Scientist: The target is an HTH arsR-type domain-containing protein from Acrocarpospora: MPRVNAAPKQSPLEKSQEAQYISIFRALSEPLRLEILSLFDDEGRCACTHLEERLPISKSTISYHIKILYEAGLINIRKEGRFYHYDLRTDVFDYFVPDLLERVRGERSTRV

The starting binder is an antibody Fv: VH: EVKLQESGPSLVKPSQTLSLTCSVTGDSSRGGEWSWIRQFPGNRLEYMGFVTYSGETYYNPSLKSRISITRDTSKNQYYLDLNSVTTEDTAVYYCANLKKYYWGQGTTVTVSS VL: DIELTQSPATLSVTPGNSVSISCRASQSLQVIGTIHSLFWYQQKSHESPRLLIKYALLLMSGIPSRFSGSGSGTDFTLSINSVETEDLAVYFCQQGYEHPYTFGGGTKLEIK

Co-folded model of the target and the binder:
């Protein structure tokens, strides 16, 4: 599988790491964005149409929340024709917020 | 607690197919890449390939068309087939999930006539 | 393939002394910011590898604090402060930057 490439720019310094952490926390501080993350499959992929099917919100609201996740460096965005697909940056999650994805995907899927 | 256990023959003759099974217990998680890694005499480690829960595969080009990795999701088992083996395929074979940091115990396979 | 060169191949040390093991990659392993896709393993006789350090710098839970990782780009170091007899093992670096993942040749640590 070829690597999906929509990488955000990041500073390599210790202080840039703190800013990245804050950005990630802000992105994760919203229940709807956690639910969006819970809808990614086991390979860390999610189609925009899947979100539209599963969430009781508009396409524009989905796009708003996706942009926030993307700008925090938590997902990549791929466009295949007119369809958007999203990929988790699992290395970023594992580095900054270990175990979060497992808790979010496990808890959300079992509780709903 | 997650356990990965390899099983299969410990002795295989040259030109035959080496077939191994990885049984996963203690984790119903479906994420990551379920991989086979082997360790030759002298400690060298070689990443062989993976299969995902959905059936997506990757094979190390060094093994060309000799390798096949499959799975049975109902049994939570992952399988390695390595065709046309030679004595150079003698190694300890591990199943692993490097994204979840799981390693099996390893199983020694000797290829000899 | 990304080549990983470990040095030295063998270390012999008296308990209480400190050691360093080098791993050099044939290309940068930097993913984003301080995240480098470089991992350190310990393998004791007749055991499977045990992960010590993830992403070059992060000590795994349950690993003694005398182990640490450092480095960036192409040059990485595993350090063991005050070596103990139980540290007798072979140590490997591994890159997870791109497939096929590759391993260093290993460093055998012997205790005098």
């Amino acid at each position: 599988m070829p690597r999906v490439n929509a990488a955000p720019k990041q500073s390599p310094l210790e202080k840039s790491q703190e800013a990245q952490y804050i950005s990630i926390f802000r992105a994760l501080s919203e229940p709807l964005r956690l639910e969006i993350l819970s809808l990614f499959d086991d390979e860390g992929r999610c189609a925009c149409t899947h979100l539209e099917e599963r969430l009781p919100i508009s396409k524009s609201t989905i796009s708003y929340h996706i942009k926030i996740l993307y700008e925090a460096g938590l997902i990549n965005i791929r466009k295949e024709g007119r369809f958007y697909h999203y990929d988790l940056r699992t290395d970023v999650f594992d580095y900054f917020v270990p175990d979060l994805l497992e808790r979010v995907r496990g808890e959300r899927s079992t509780r709903v | 607690e997650v356990k990965l256990q390899e099983s299969g023959p410990s002795l295989v003759k040259p030109s035959q197919t080496l077939s191994l099974t990885c049984s996963v217990t203690g984790d119903s998680s479906r994420g990551g890449e379920w991989s086979w890694i082997r360790q030759f005499p002298g400690n060298r480690l070689e990443y062989m390939g993976f299969v995902t829960y959905s059936g997506e595969t990757y094979y190390n080009p060094s093994l060309k068309s000799r390798i096949s990795i499959t799975r049975d999701t109902s049994k939570n088992q992952y399988y390695l087939d390595l065709n046309s083996v030679t004595t150079e395929d003698t190694a300890v074979y591990y199943c692993a999930n490097l994204k979840k940091y799981y390693w099996g115990q390893g199983t020694t396979v000797t290829v000899s006539s | 393939d990304i080549e990983l060169t470990q040095s030295p191949a063998t270390l012999s040390v008296t308990p209480g002394n400190s050691v360093s093991i080098s791993c050099r990659a044939s290309q940068s392993l930097q993913v984003i910011g301080t995240i480098h896709s470089l991992f350190w393993y310990q393998q004791k006789s007749h055991e499977s590898p045990r992960l010590l350090i993830k992403y070059a710098l992060l000590l795994m839970s349950g690993i003694p604090s005398r182990f640490s990782g450092s480095g960036s780009g192409t040059d990485f170091t595993l350090s063991i402060n005050s070596v103990e007899t139980e540290d007798l093992a072979v140590y490997f670096c591994q890159q997870g930057y791109e497939h096929p993942y590759t391993f260093g040749g290993g460093t055998k640590l012997e205790i005098k």

Where do they meet?

Colleague: The structures and binding outcomes here are all computed predictions, not measurements. H: and L: mark the binder's heavy and light chains, each numbered sequentially; target residues have no prefix. The heavy chain meets loop residues Asp42 and Glu43 and strand residue Arg45. The light chain covers a helical patch of Asp91, Val92, Asp94, Tyr95 and Phe96.

Scientist: The first trial is H:Thr52→Arg + L:Ile35→Val. The threonine, in CDR-H2, hydrogen-bonds to Glu43; the isoleucine, in CDR-L1, lies against Val92, Tyr95 and Phe96. What happens?

Colleague: Predicted binding is improved, making this the working design. H:Arg52 touches Glu43 without that bond, and L:Val35 keeps Tyr95 and Phe96. The binder shifts, losing hydrogen bonds from H:Ser54 and L:Thr34, while L:Val31 gains a backbone hydrogen bond to Arg89 and contact with Asp91. That repositioning may help, but neither mutation can be credited alone.

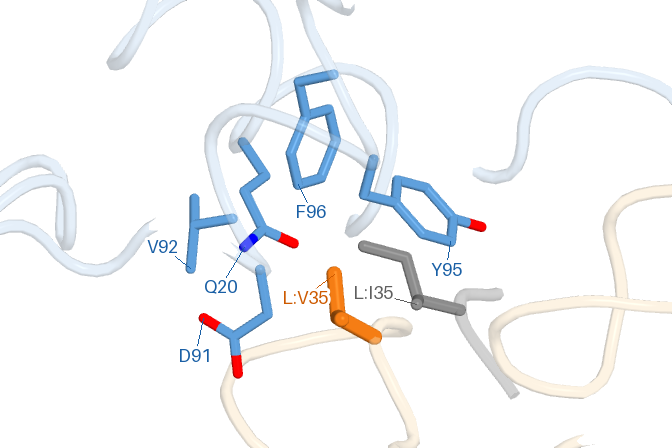
L:Ile35→Val beside Val92, Tyr95 and Phe96, with the old side chain gray, the new one orange and target residues blue. Each close-up shows one of several predicted models, with close polar atoms joined by dashes; the description keeps to bonds found in a majority of the models.

Scientist: H:Glu56, in CDR-H2, forms a salt bridge with Arg45. What about H:Glu56→Asp?

Colleague: Predicted binding is unchanged, so glutamate stays. The shorter acid keeps both the bridge and an unfavorable proximity to Glu43, probably preserving the charge balance.

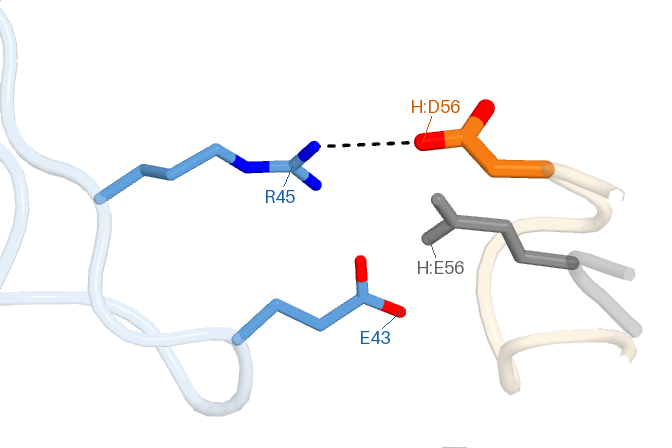
H:Glu56→Asp with Glu43 and Arg45.

Scientist: And H:Ser29→Asn, at a CDR-H1 position with no stable target contact?

Colleague: It performs about equally in silico and is set aside. Asparagine makes no lasting contact either.

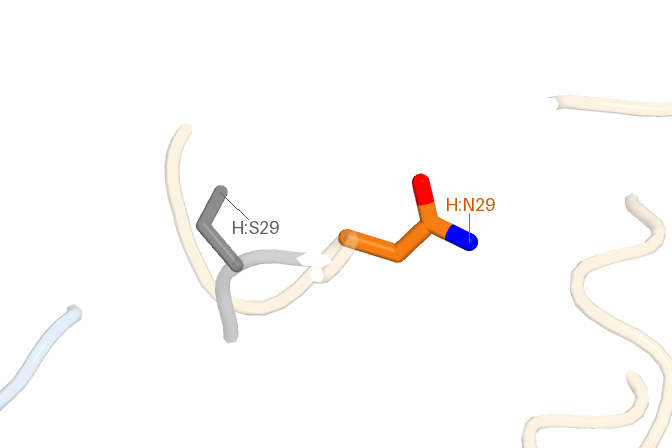
H:Ser29→Asn, with the old binder overlaid on the new pose and no target residue nearby.

Scientist: L:Leu57, in CDR-L2, only grazes Tyr95. What does L:Leu57→Ile do?

Colleague: It leaves predicted binding unchanged, and leucine remains. The pose moves, but isoleucine merely brushes Gln17 and Tyr95, apparently too lightly to matter.

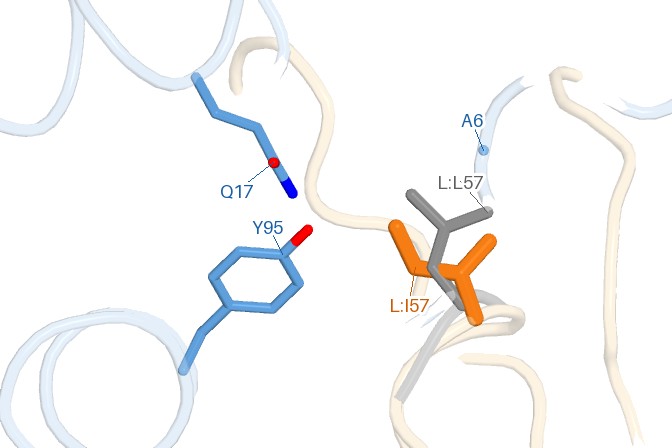
L:Leu57→Ile near Gln17 and Tyr95.

Scientist: Its neighbor rests on Tyr95. How does L:Leu58→Arg fare?

Colleague: It outperforms the working design in silico and is carried forward. In an adjusted pose, arginine still lies against Tyr95 and adds hydrogen bonds to Tyr21 and the Tyr95 backbone. Its long stem likely preserves the packing while its polar tip supplies donors that leucine lacks.

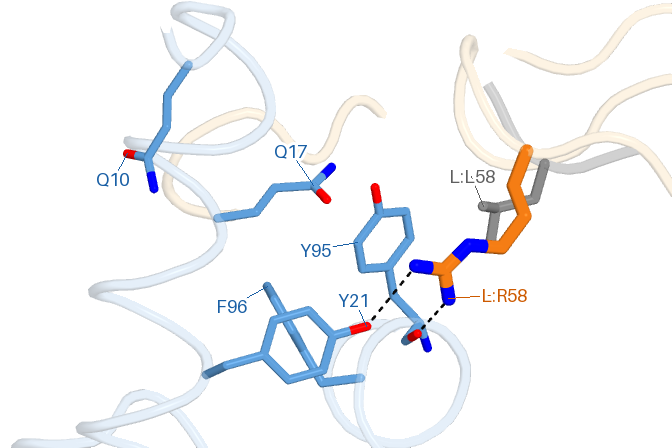
L:Leu58→Arg with Tyr21, Tyr95 and Phe96.

Scientist: Consider H:Tyr101→Lys + L:Tyr55→Asn, in CDR-H3 and CDR-L2. Both tyrosines hydrogen-bond to Asp94, and L:Tyr55 also presses against Asp91, Asp94 and Tyr95.

Colleague: Predicted binding is greatly reduced, and the pair is dropped. The binder cannot be placed reliably, so its contacts are unknown. Disrupting the grip around Asp94 is a plausible cause.

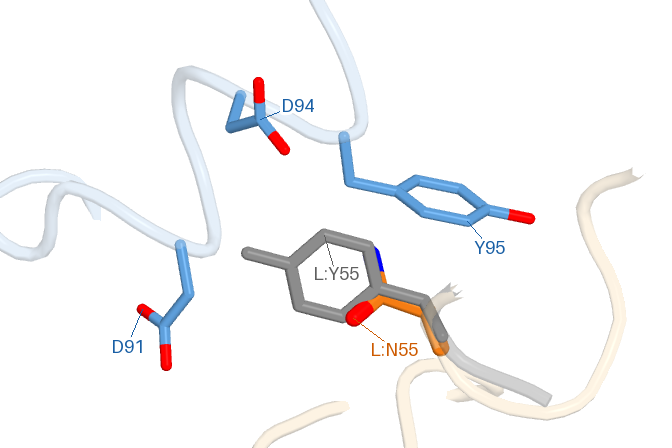
L:Tyr55→Asn overlaid on the earlier pose, beside Asp91, Asp94 and Tyr95.

Scientist: What about H:Tyr101→Gly alone, removing that heavy-chain bond to Asp94?

Colleague: Predicted binding is unchanged; the working design stands. Glycine has no stable contact, and L:Tyr55 gains a hydrogen bond to Asp91 as the binder moves. H:Tyr101 seems dispensable, which points to losing L:Tyr55, or introducing lysine, in the previous trial.

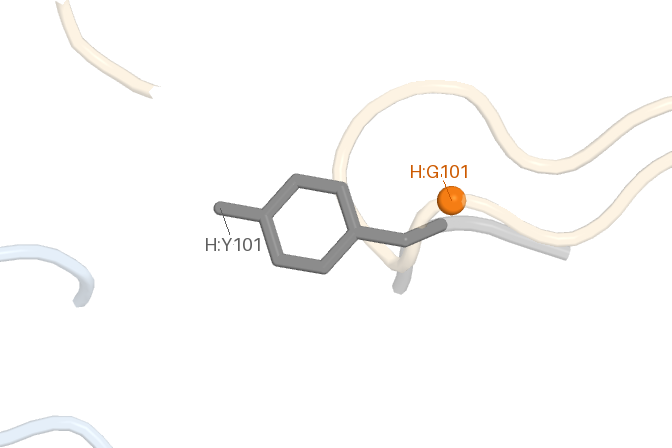
H:Tyr101→Gly, with the old binder overlaid on the new pose and no target residue nearby.

Scientist: L:Val31, in CDR-L1, has that backbone bond to Arg89 and touches Asp91. What follows from L:Val31→Asp?

Colleague: It underperforms badly in silico and is discarded. No dependable pose emerges, but a carboxylate beside Asp91 would be expected to repel it.

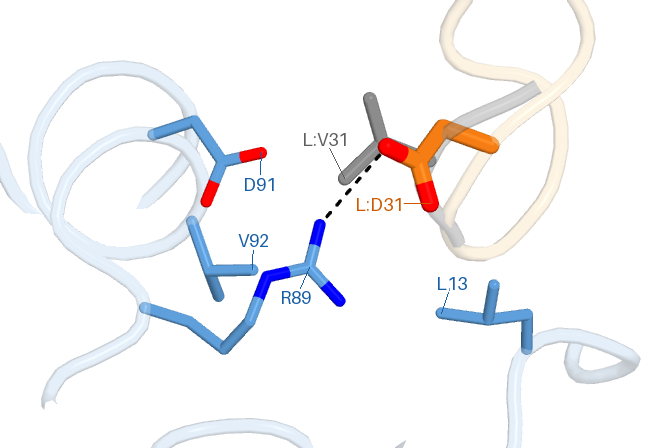
L:Val31→Asp near Arg89, Asp91 and Val92.

Scientist: Next is H:Arg52→Asn + L:Ile32→Tyr. The arginine touches Glu43 near the likewise positive Arg45; the CDR-L1 isoleucine contacts Gln20 and Val92.

Colleague: Predicted binding is unchanged, so neither is adopted. Asparagine hydrogen-bonds to Glu43, while tyrosine bonds to the Glu71 backbone and meets Gly73 and Arg89. H:Arg30 gains a salt bridge with Asp42, but L:Thr34 loses a hydrogen bond to Gln17. Gains and losses may cancel.

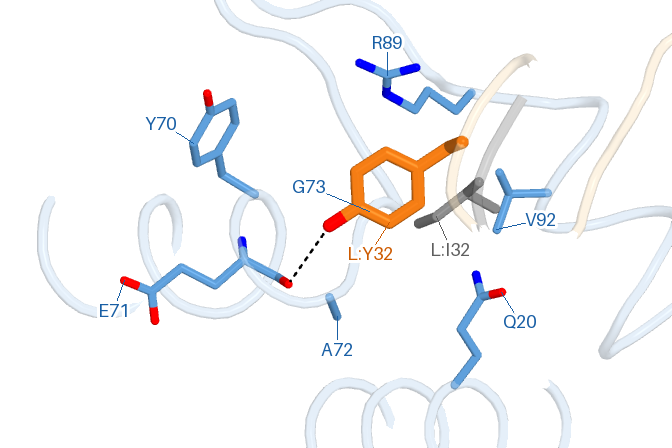
L:Ile32→Tyr among Gln20, Glu71, Gly73, Arg89 and Val92.

Scientist: And H:Arg52→Met, at that same spot against Glu43?

Colleague: It ties in silico, and arginine stays. Methionine keeps the Glu43 contact in a shifted pose and removes the positive charge near Arg45, suggesting that charge has little net effect here.

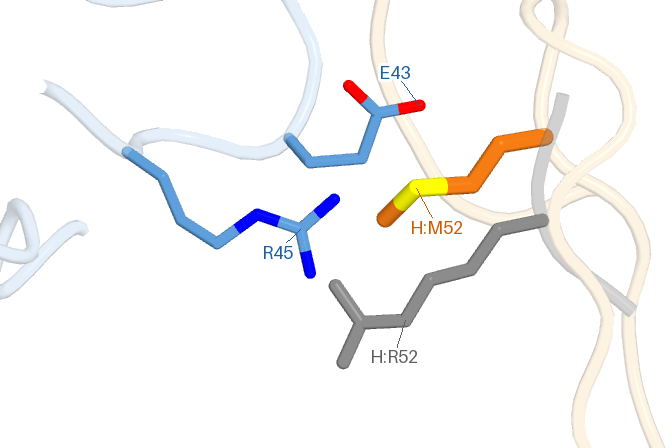
H:Arg52→Met with Glu43 and Arg45.

Scientist: L:Arg58 bonds to Tyr21 and the Tyr95 backbone. How does L:Arg58→Tyr compare?

Colleague: Predicted binding is reduced, so arginine is retained. Tyrosine trades those bonds for one to Gln17, the binder shifts, and both H:Tyr101 and L:Tyr55 lose their bonds to Asp94. The rigid ring probably cannot reproduce arginine's bonding geometry.

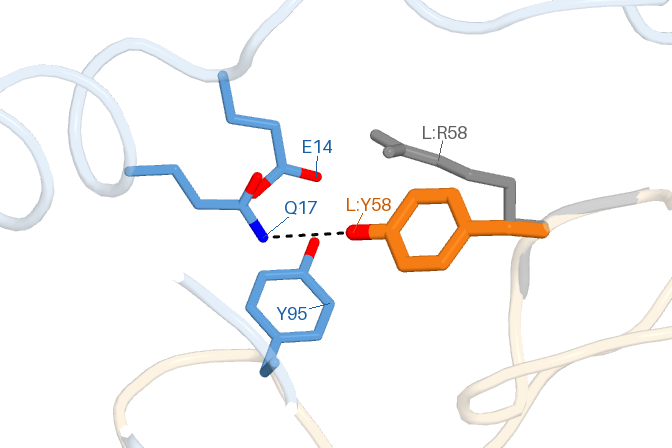
L:Arg58→Tyr near Glu14, Gln17 and Tyr95, with the old binder overlaid on the new pose.

Scientist: What of L:Val31→Glu + L:Tyr55→Leu? The valine engages Arg89 and Asp91; the tyrosine, Asp91, Asp94 and Tyr95.

Colleague: The pair underperforms by a wide margin in silico and is rejected. No trustworthy placement results. An acid near Asp91 and the loss of tyrosine's ring and hydroxyl could each contribute.

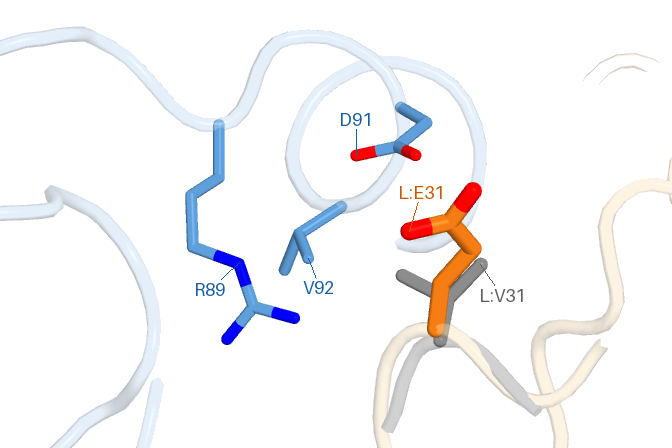
L:Val31→Glu overlaid on the earlier pose, beside Arg89, Asp91 and Val92.

Scientist: Then H:Arg52→Ile + H:Glu56→Asp, where the old residues touch Glu43 and pair with Arg45, respectively?

Colleague: Predicted binding is reduced, and neither is kept. Both interactions survive, though H:Asp56 sits near the negative Glu43. Aspartate alone was neutral earlier, so isoleucine or the combination may be responsible; the contacts do not settle it.

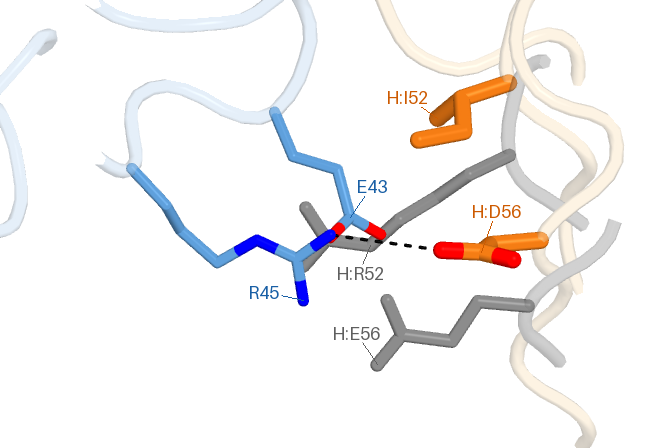
H:Arg52→Ile + H:Glu56→Asp with Glu43 and Arg45.

Scientist: How about H:Arg52→Asn + L:Val31→Ile? The arginine meets Glu43, and the valine meets Arg89 and Asp91.

Colleague: This pair outperforms in silico and becomes the working design. Asparagine adds a hydrogen bond to Glu43 and removes the like charge beside Arg45. Isoleucine keeps valine's contacts, while L:Ile32 leaves Val92 as the pose adjusts. Fuller packing against Asp91 may complement the new bond, but neither mutation is tested alone.

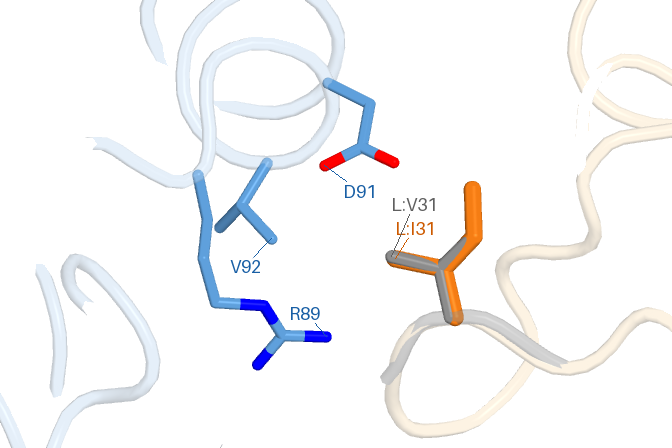
L:Val31→Ile near Arg89, Asp91 and Val92, with the old binder overlaid on the new pose.

Scientist: Take H:Gly31→Phe + L:Tyr55→Phe. The CDR-H1 glycine skims Asp42; the tyrosine bonds to Asp94 and lies against Asp91 and Tyr95.

Colleague: Predicted binding is sharply reduced, so both are dropped. In a shifted pose, H:Phe31 reaches Thr90, Leu101 and Arg105, while L:Phe55 keeps Asp91 and Tyr95 but loses Asp94. The missing hydroxyl may matter, or the added heavy-chain bulk may displace the binder.

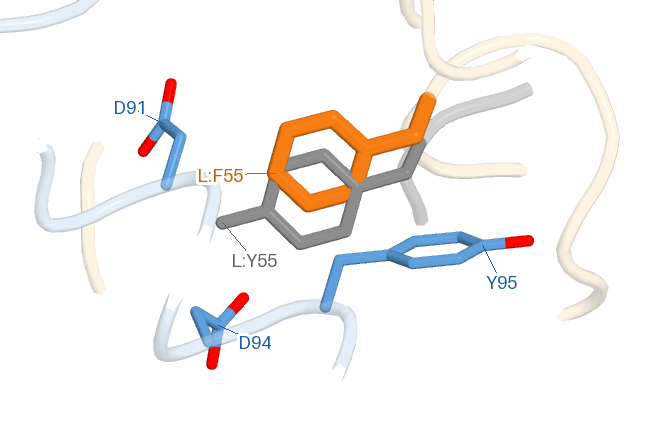
L:Tyr55→Phe with Asp91, Asp94 and Tyr95.

Scientist: And L:Gly96→Ser + L:Tyr97→Leu, at CDR-L3 positions without persistent target contacts?

Colleague: Predicted binding is unchanged, and the pair is left out. Although the pose moves, neither replacement engages the target, which probably explains the tie.

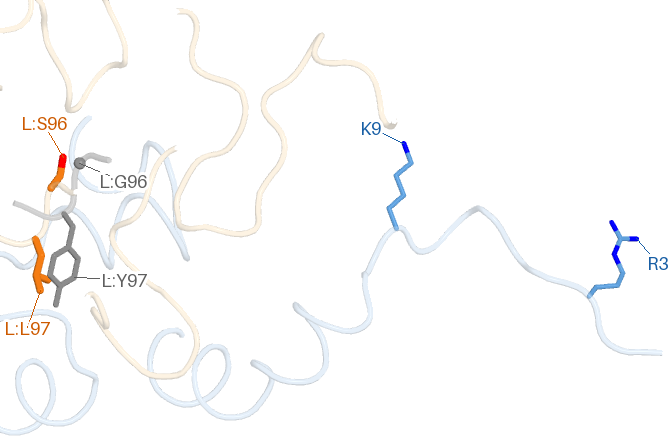
L:Gly96→Ser + L:Tyr97→Leu with Arg3 and Lys9.

Scientist: What about L:Gly33→Val + L:Tyr97→Trp, in CDR-L1 and CDR-L3? Neither old residue holds a contact.

Colleague: That variant underperforms in silico and is not adopted. Valine meets Ser16, while tryptophan stays unengaged. The binder shifts, gaining contacts elsewhere but losing the bond from L:Thr34 to Gln17. Replacing flexible glycine may distort CDR-L1, though tryptophan cannot be excluded.

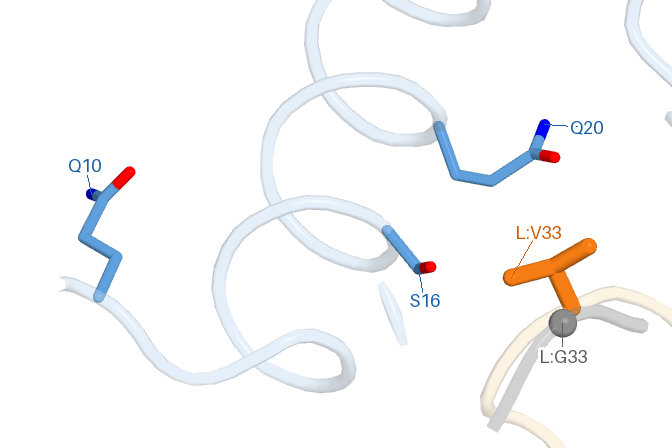
L:Gly33→Val near Gln10, Ser16 and Gln20.

Scientist: How does H:Ser29→Gly + L:Tyr55→Asn fare? The serine now brushes Arg108, and the tyrosine still spans Asp91, Asp94 and Tyr95.

Colleague: Predicted binding is severely reduced, so the working design stands. The variant has no reliable pose. Losing the tyrosine is the likelier cause, given how little the serine touches.

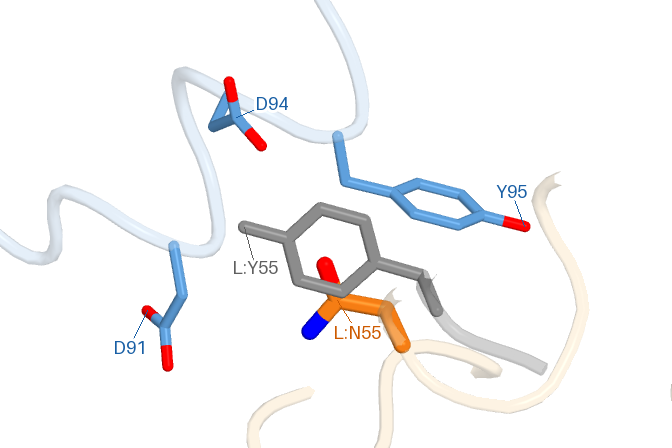
L:Tyr55→Asn with Asp91, Asp94 and Tyr95.

Scientist: Which design comes out best overall?

Colleague: The one carrying H:Thr52→Asn + L:Val31→Ile + L:Ile35→Val + L:Leu58→Arg. It far outperforms the start in silico, with moderate confidence in its modelled interface. Its sequence is: VH: EVKLQESGPSLVKPSQTLSLTCSVTGDSSRGGEWSWIRQFPGNRLEYMGFVNYSGETYYNPSLKSRISITRDTSKNQYYLDLNSVTTEDTAVYYCANLKKYYWGQGTTVTVSS VL: DIELTQSPATLSVTPGNSVSISCRASQSLQIIGTVHSLFWYQQKSHESPRLLIKYALRLMSGIPSRFSGSGSGTDFTLSINSVETEDLAVYFCQQGYEHPYTFGGGTKLEIK

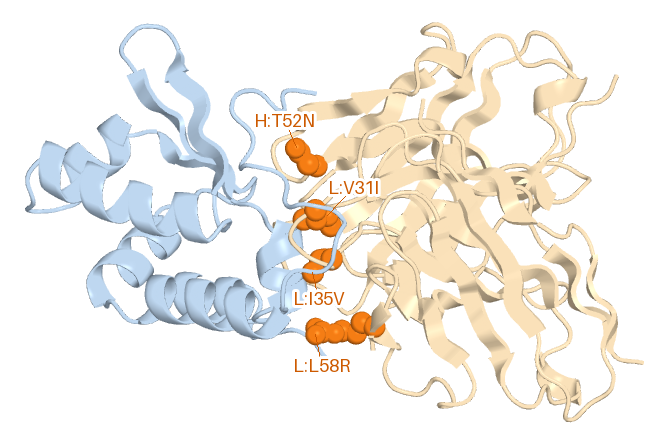
The final complex, with the target pale blue, the binder pale orange and side chains differing from the start as orange spheres.

Scientist: So what does this target want from a binder?

Colleague: The predictions favor a light-chain grip on the helical patch from Asp91 to Phe96. L:Arg58 has the clearest individual support, combining packing on Tyr95 with hydrogen bonds to its backbone and to Tyr21. L:Tyr55 offers a ring for packing and a hydroxyl for Asp94, which also pairs with L:Lys54. Every variant replacing that tyrosine has much weaker predicted binding, although each carries a second mutation. Branched hydrophobic residues suit L:31, against Asp91, and L:35, against Tyr95 and Phe96.

On the heavy chain, the favored design offers Glu43 a neutral hydrogen-bonding partner at H:52 and Arg45 an acid at H:56, while H:Tyr101 appears optional. The predictions argue against acids at L:31 and tyrosine at L:58 and, more tentatively, against added bulk at H:Gly31 or L:Gly33.